# Mutations in a nanobody designed against a YCII-related domain protein

The target was a YCII-related domain protein from unclassified Syntrophaceae.

Target sequence: MVIITSRYTKPLEVIDSLLAEHRAFLAEHYRQSKFIVSGPQNPRVGGAILATVGIDEAREIMKKDPFTVHGAAEYSFIEFTPGSHDPRFACFLK

Starting nanobody (the binder), numbered sequentially rather than by an antibody scheme: EVQLVESGGGLVRAGGSLRLSCAASLRSPSIIILMMGWFRQDPGKEREFVAAILIGTGGTSYPDSVKGRFTISKDNARNAVYLQMNNLKPEDTAVYYCAVDVLYTDPLEFYEYWGQGTQVTVSS

All structures were computed, and the binding outcomes are predictions drawn from them rather than measurements.

## 1. S61N and F110W

When S61N and F110W were put into the starting binder, predicted affinity fell. In CDR2, S61 had hydrogen-bonded to the backbone of target R88, A90 and C91 and rested against R88; in CDR3, F110 had packed against target Y30. Both replacements were larger and may have crowded these sites, but the variant could not be placed reliably. The starting design remained the best design so far.

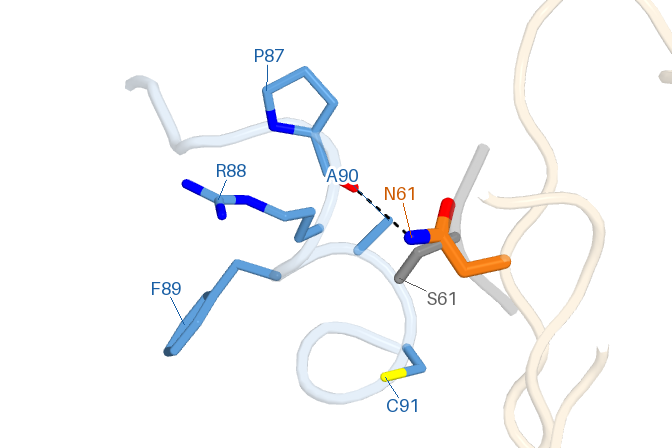
S61N beside target residues P87 to C91, with the old side chain in gray, the new one in orange and the target's residues in blue. Only one of the repeated predictions is pictured each time, with dashes for its possible hydrogen bonds; a bond that most other predictions lack is treated as absent in the text.

## 2. L34A and S61I

With L34A and S61I, predicted affinity was greatly lowered relative to the starting design. L34, in CDR1, had only grazed target Y30. Isoleucine at 61 has no hydroxyl to offer the target backbone, a plausible cause, although the docking was uncertain and the mutations were not separated.

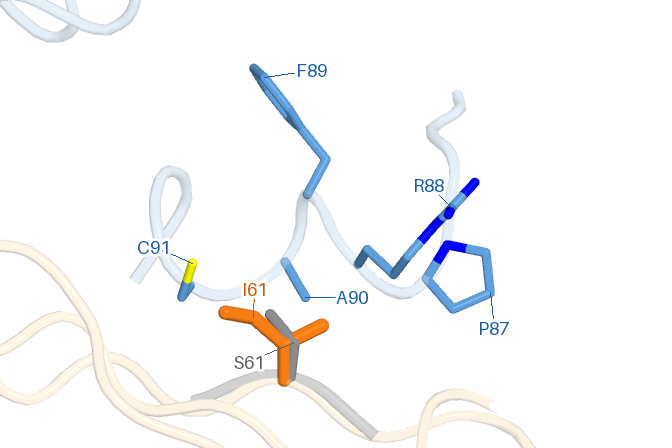
S61I near target P87 to C91, with the variant laid onto the earlier design's pose.

## 3. L54V

The L54V variant was predicted to bind less strongly and was discarded. In CDR2, L54 had lain against target S33, C91 and F92, whereas valine kept only C91 and F92. The shorter side chain apparently filled this largely nonpolar site less completely.

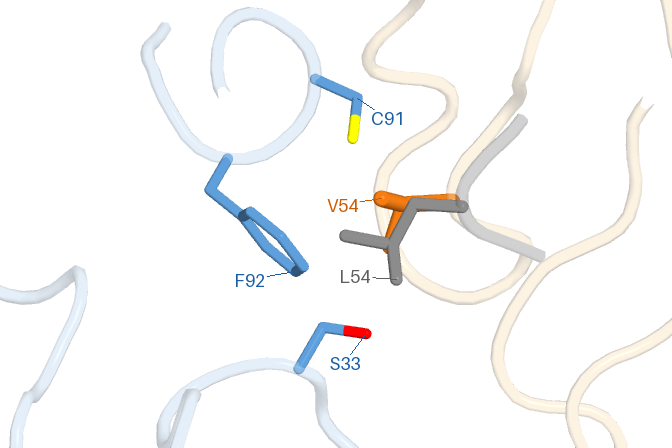
L54V with target S33, C91 and F92.

## 4. G59V

G59V against the best design so far gave a large predicted advantage to the existing design. G59, in CDR2, had made only marginal contact with target C91, and the variant had no dependable pose. Glycine may have allowed a close approach or a backbone conformation that valine could not.

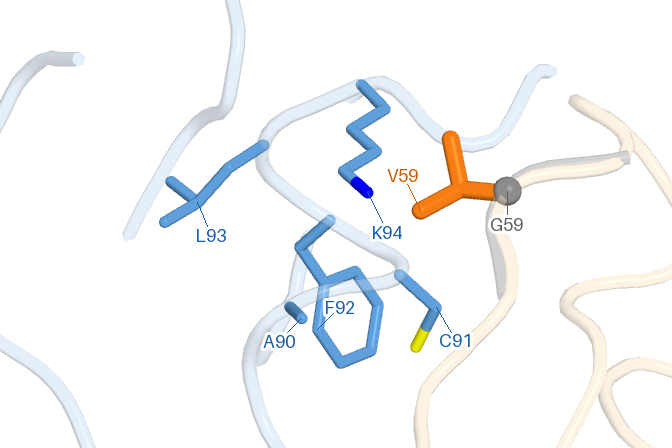
G59V near target A90 to K94, with the variant laid onto the earlier design's pose.

## 5. L54T

When L54T was introduced, predicted affinity fell, and the binder could no longer be positioned with confidence. Threonine is shaped like valine but is polar. Both results suggested that target C91 and F92 suited the longer hydrophobic reach of leucine.

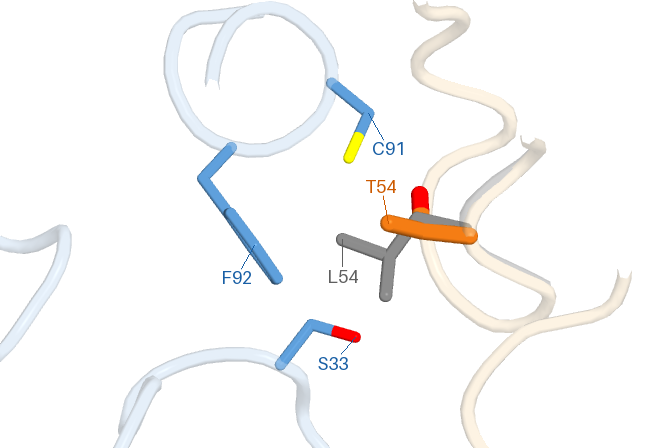
L54T with target S33, C91 and F92.

## 6. L103I and F110Y

Combining L103I and F110Y in CDR3 sharply lowered predicted affinity. L103 had packed against target A27, and F110 against Y30 on the same helical face. Earlier branching at 103 or an added hydroxyl at 110 could have disturbed that fit, but no trustworthy complex emerged to distinguish them.

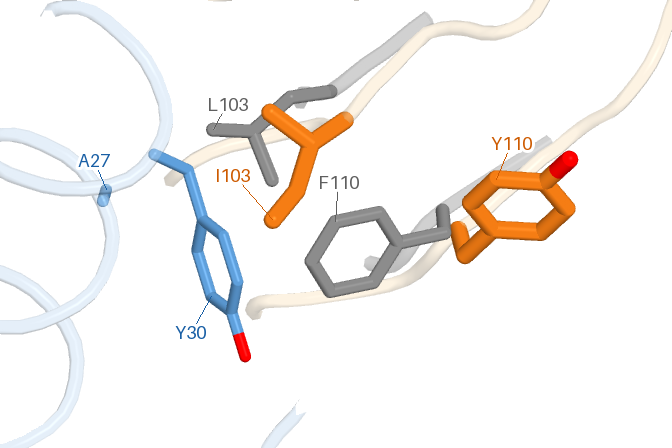
L103I and F110Y with target A27 and Y30.

## 7. T60R and S61T

The variant carrying T60R and S61T was expected to bind far less strongly. Binder T60 had formed a main-chain hydrogen bond with the backbone of target C91, next to the bonds from S61. Threonine preserved a hydroxyl at 61, so its extra methyl group or the bulky arginine may have interfered; the binding geometry was unresolved.

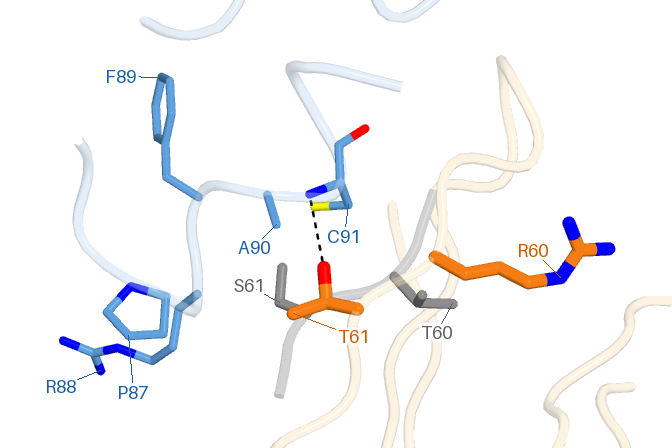
S61T and T60R beside target P87 to C91.

## 8. I32V and F110L

In the predicted comparison of I32V and F110L with the best design so far, the variant lost. Binder I32, in CDR1, had leaned on target R31. Shortening it and removing the ring that met target Y30 probably reduced the buried surface, though there was no reliable pose to confirm this.

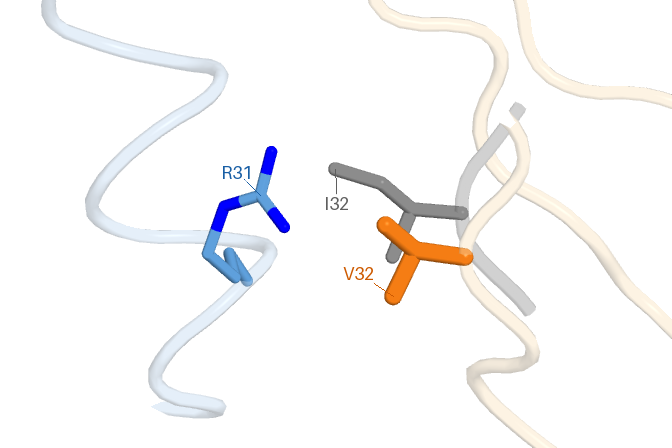
I32V with target R31.

## 9. G59T and F110I

When G59T and F110I were put into the binder, predicted affinity fell steeply and the placement became uncertain. The pair added a branched side chain near target C91 and removed the ring against target Y30. Given the G59V result, losing glycine might have been sufficient. The starting design still stood.

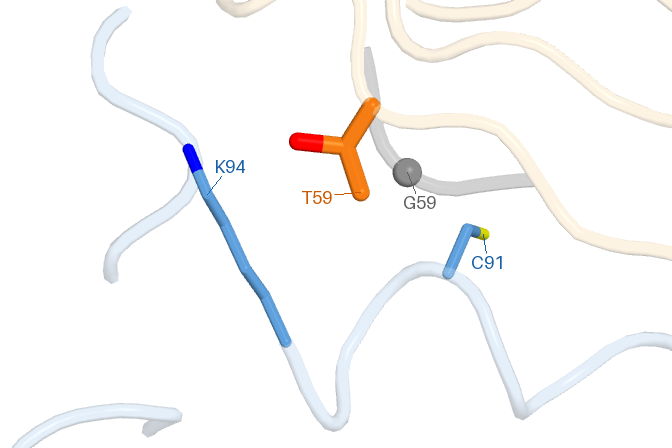
G59T with target C91 and K94.

## 10. D101E and L108F

With D101E and L108F in CDR3, predicted affinity was raised, and this variant became the best design so far. Position 101 had no persistent target contact with either residue. F108 retained the leucine's contacts with target R23, L26 and A27 and also reached Y30. Binder L34 and L103 now packed against Y30 too, and G56 gained a backbone hydrogen bond to target S33. The larger ring plausibly consolidated a hydrophobic cluster, although D101E may have contributed indirectly.

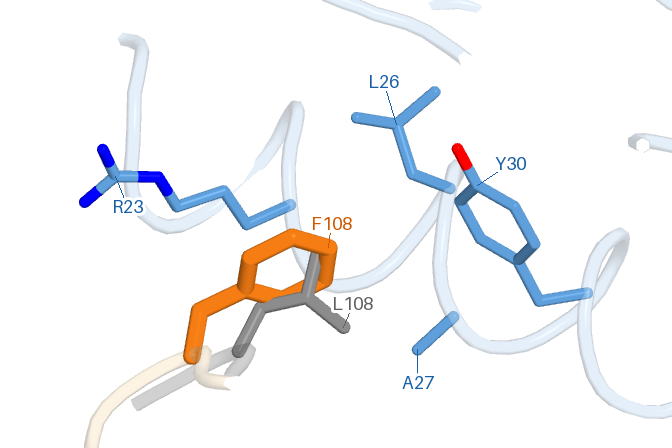
L108F with target R23, L26, A27 and Y30.

## 11. M35I and F110I

The M35I and F110I variant was predicted to bind much less strongly and was dropped. M35, in CDR1, had packed against target F92, but isoleucine merely brushed C91. I110 did not maintain the contact with target Y30, and the backbone bond between binder T60 and target C91 disappeared. Both replacements seemed to lack the reach needed for their aromatic partners.

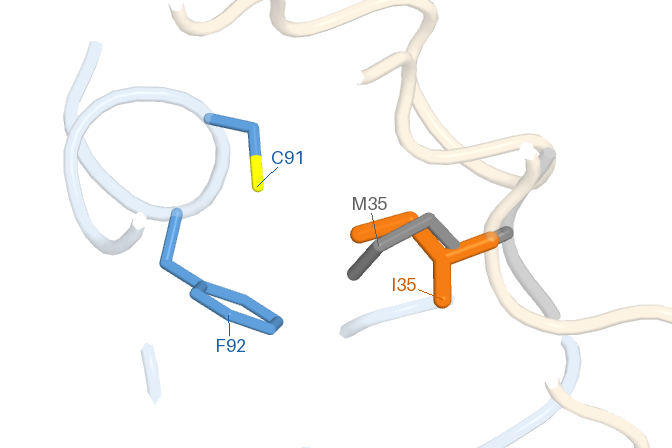
M35I with target C91 and F92.

## 12. G56A and Y111T

G56A and Y111T against the best design so far gave the predicted advantage to the variant, which was carried forward. In CDR2, position 56 exchanged its backbone hydrogen bond to target S33 for packing against target Q32. Position 111, in CDR3, had no lasting target contact before or after. The new methyl group may have helped, but neither mutation was tested alone.

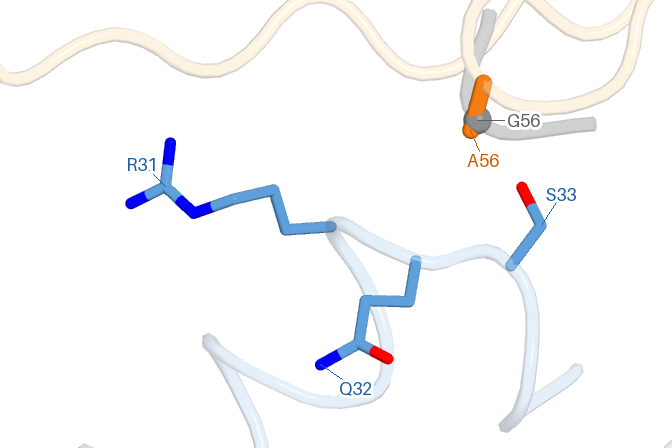
G56A with target R31, Q32 and S33.

## 13. S61H and F108R

When S61H and F108R were introduced, predicted affinity dropped markedly, and both were discarded. S61 had been bonded to the backbone of target R88 and C91, and F108 had covered target R23, L26 and A27. Histidine may have been too bulky, while arginine would bring positive charge near R23 and nonpolar surface. Without a credible pose, both explanations remained conjectures.

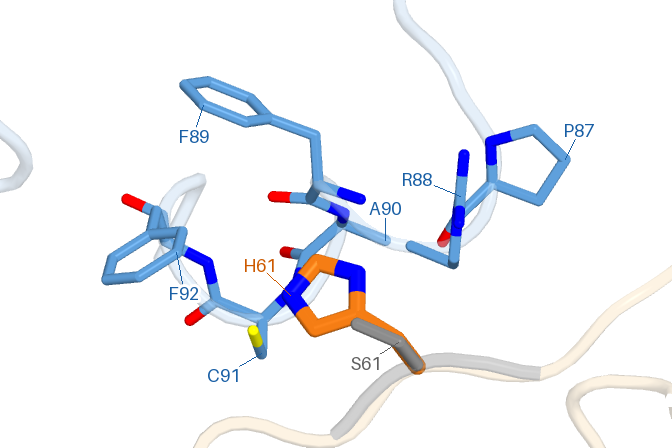
S61H near target P87 to F92, with the variant laid onto the earlier design's pose.

## 14. I55R

With I55R, predicted affinity was raised relative to the best design so far, and the mutation was kept. Neither isoleucine nor arginine at this CDR2 position contacted the target consistently, so the contacts did not explain the gain.

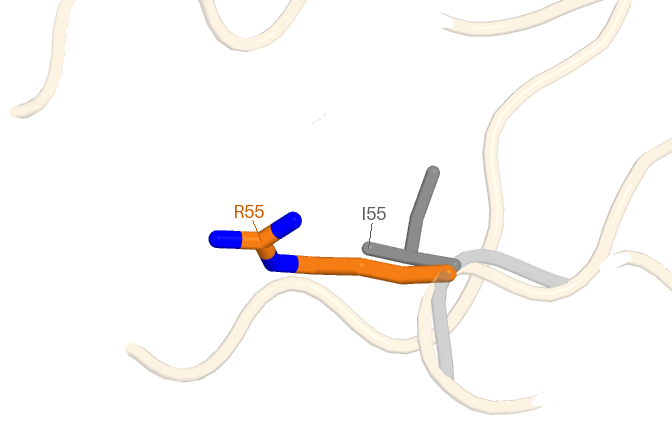
I55R, with no target residue close enough to be drawn.

## 15. F108L and E109K

The F108L and E109K variant was expected to bind less strongly and was set aside. Leucine at 108 still met target R23 and A27 but lost L26, and binder L34 and L103 no longer packed against target Y30. Position 109 stayed without a stable contact. This supported the idea that the ring organized the cluster, though the charge reversal might also have mattered.

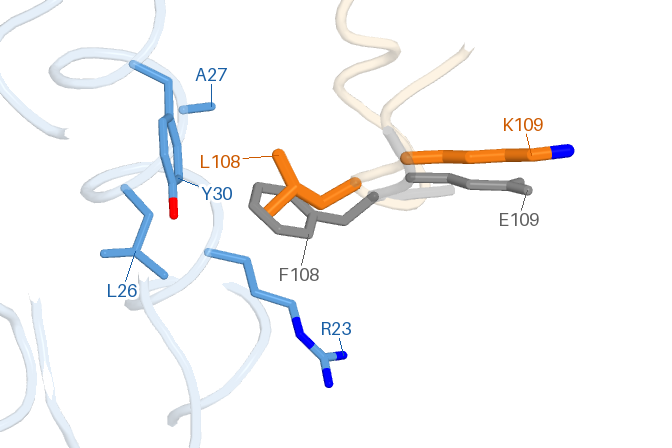
F108L and E109K with target R23, L26, A27 and Y30.

## 16. L103P

L103P against the best design so far left the existing design with a large predicted advantage. L103 had packed against target A27 and Y30, and the variant could not be docked convincingly. Proline probably removed that packing and may also have distorted CDR3.

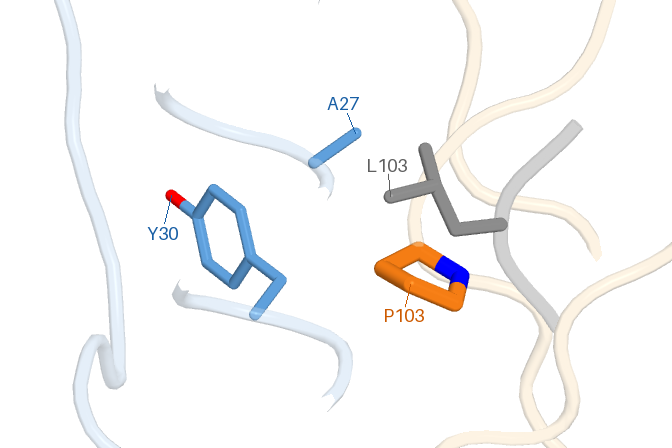
L103P near target A27 and Y30, with the variant laid onto the earlier design's pose.

## 17. T60A

When T60A was put into the binder, predicted affinity roughly held, and threonine was retained. Alanine preserved the hydrogen bond to target C91. Because this bond joined the two backbones, the threonine side chain appeared dispensable.

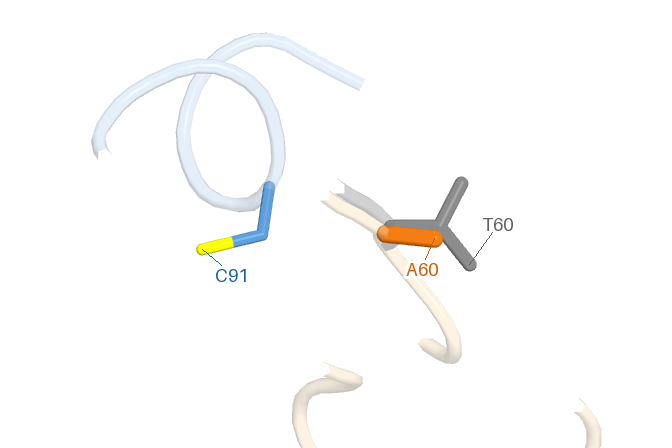
T60A with target C91.

## 18. G59H

With G59H, predicted affinity was greatly lowered, and glycine stayed. Histidine lost the slight contact with target C91 and formed no steady replacement. So small a change in contacts hardly accounted for the outcome, which, as with valine and threonine, pointed toward a steric or conformational need for glycine.

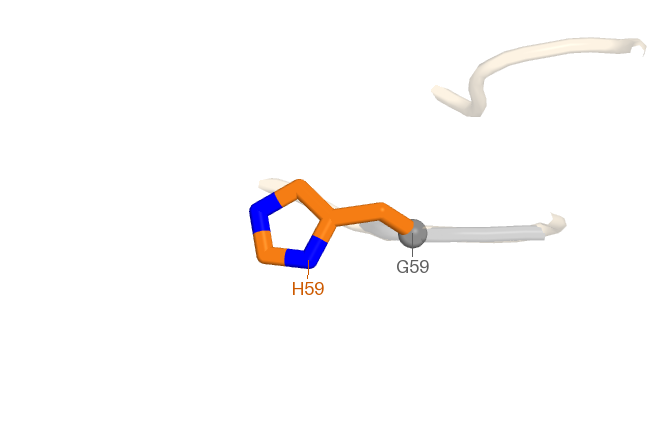
G59H, with the old binder laid onto the new pose and no target residue close enough to be drawn.

## 19. F108T

The F108T variant was predicted to bind far less strongly and was rejected. Threonine touched only target R23, giving up L26 and A27. As a lone mutation, it gave the clearest indication that this helical patch favored a large hydrophobic side chain at binder position 108.

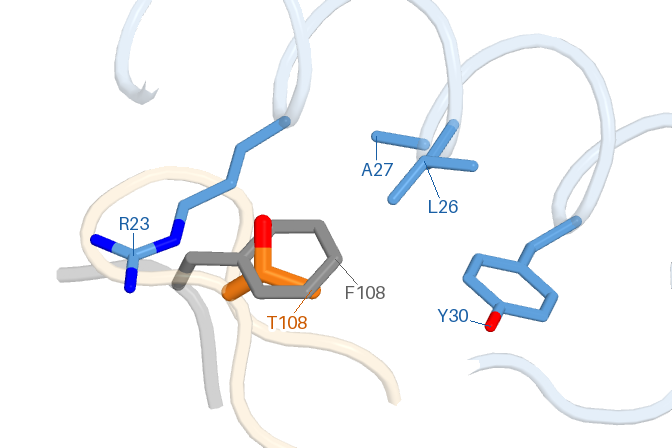
F108T with target R23, L26, A27 and Y30.

## The final design and the target's preferences

The best design overall was variant 14, which carried I55R, G56A, D101E, L108F and Y111T. Its interface was modelled with confidence, and it was predicted to bind far better than the starting design.

Final sequence: EVQLVESGGGLVRAGGSLRLSCAASLRSPSIIILMMGWFRQDPGKEREFVAAILRATGGTSYPDSVKGRFTISKDNARNAVYLQMNNLKPEDTAVYYCAVEVLYTDPFEFTEYWGQGTQVTVSS

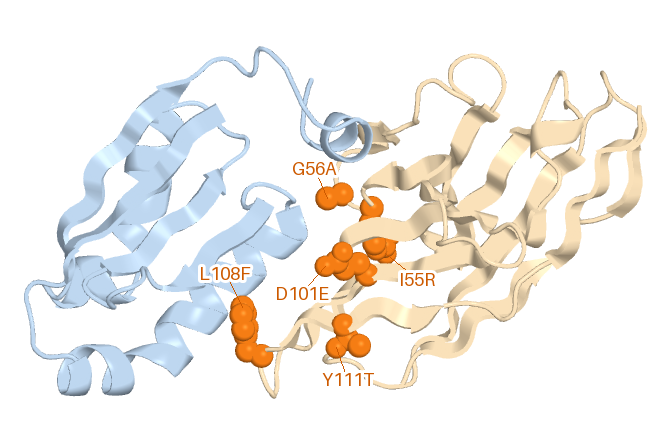
The final complex, with the target in pale blue, the binder in pale orange and side chains that differ from the start as orange spheres.

The predictions favored hydrophobic coverage of the target helix bearing R23, L26, A27 and Y30. Phenylalanine did best at binder position 108, supported by L34, L103 and F110 around Y30. Every replacement of F110 fared worse, although always alongside another mutation. Nearby, binder I32 and A56 met target R31 and Q32.

Along target R88 to F92, the predictions favored backbone hydrogen bonds from binder positions 60 and 61, flanked by framework F49 against R88 and the long nonpolar M35 and L54 against F92. Position 60 accepted threonine or alanine, whereas the small, polar S61 was present in every favored design. Arginine was preferred at 55 for reasons the contacts did not reveal.

The changes to avoid, on these predictions, were replacing G59, shortening L54, placing proline at 103 and putting a small polar residue at 108. Enlarging S61 or altering F110 also appeared unfavorable, on less direct evidence.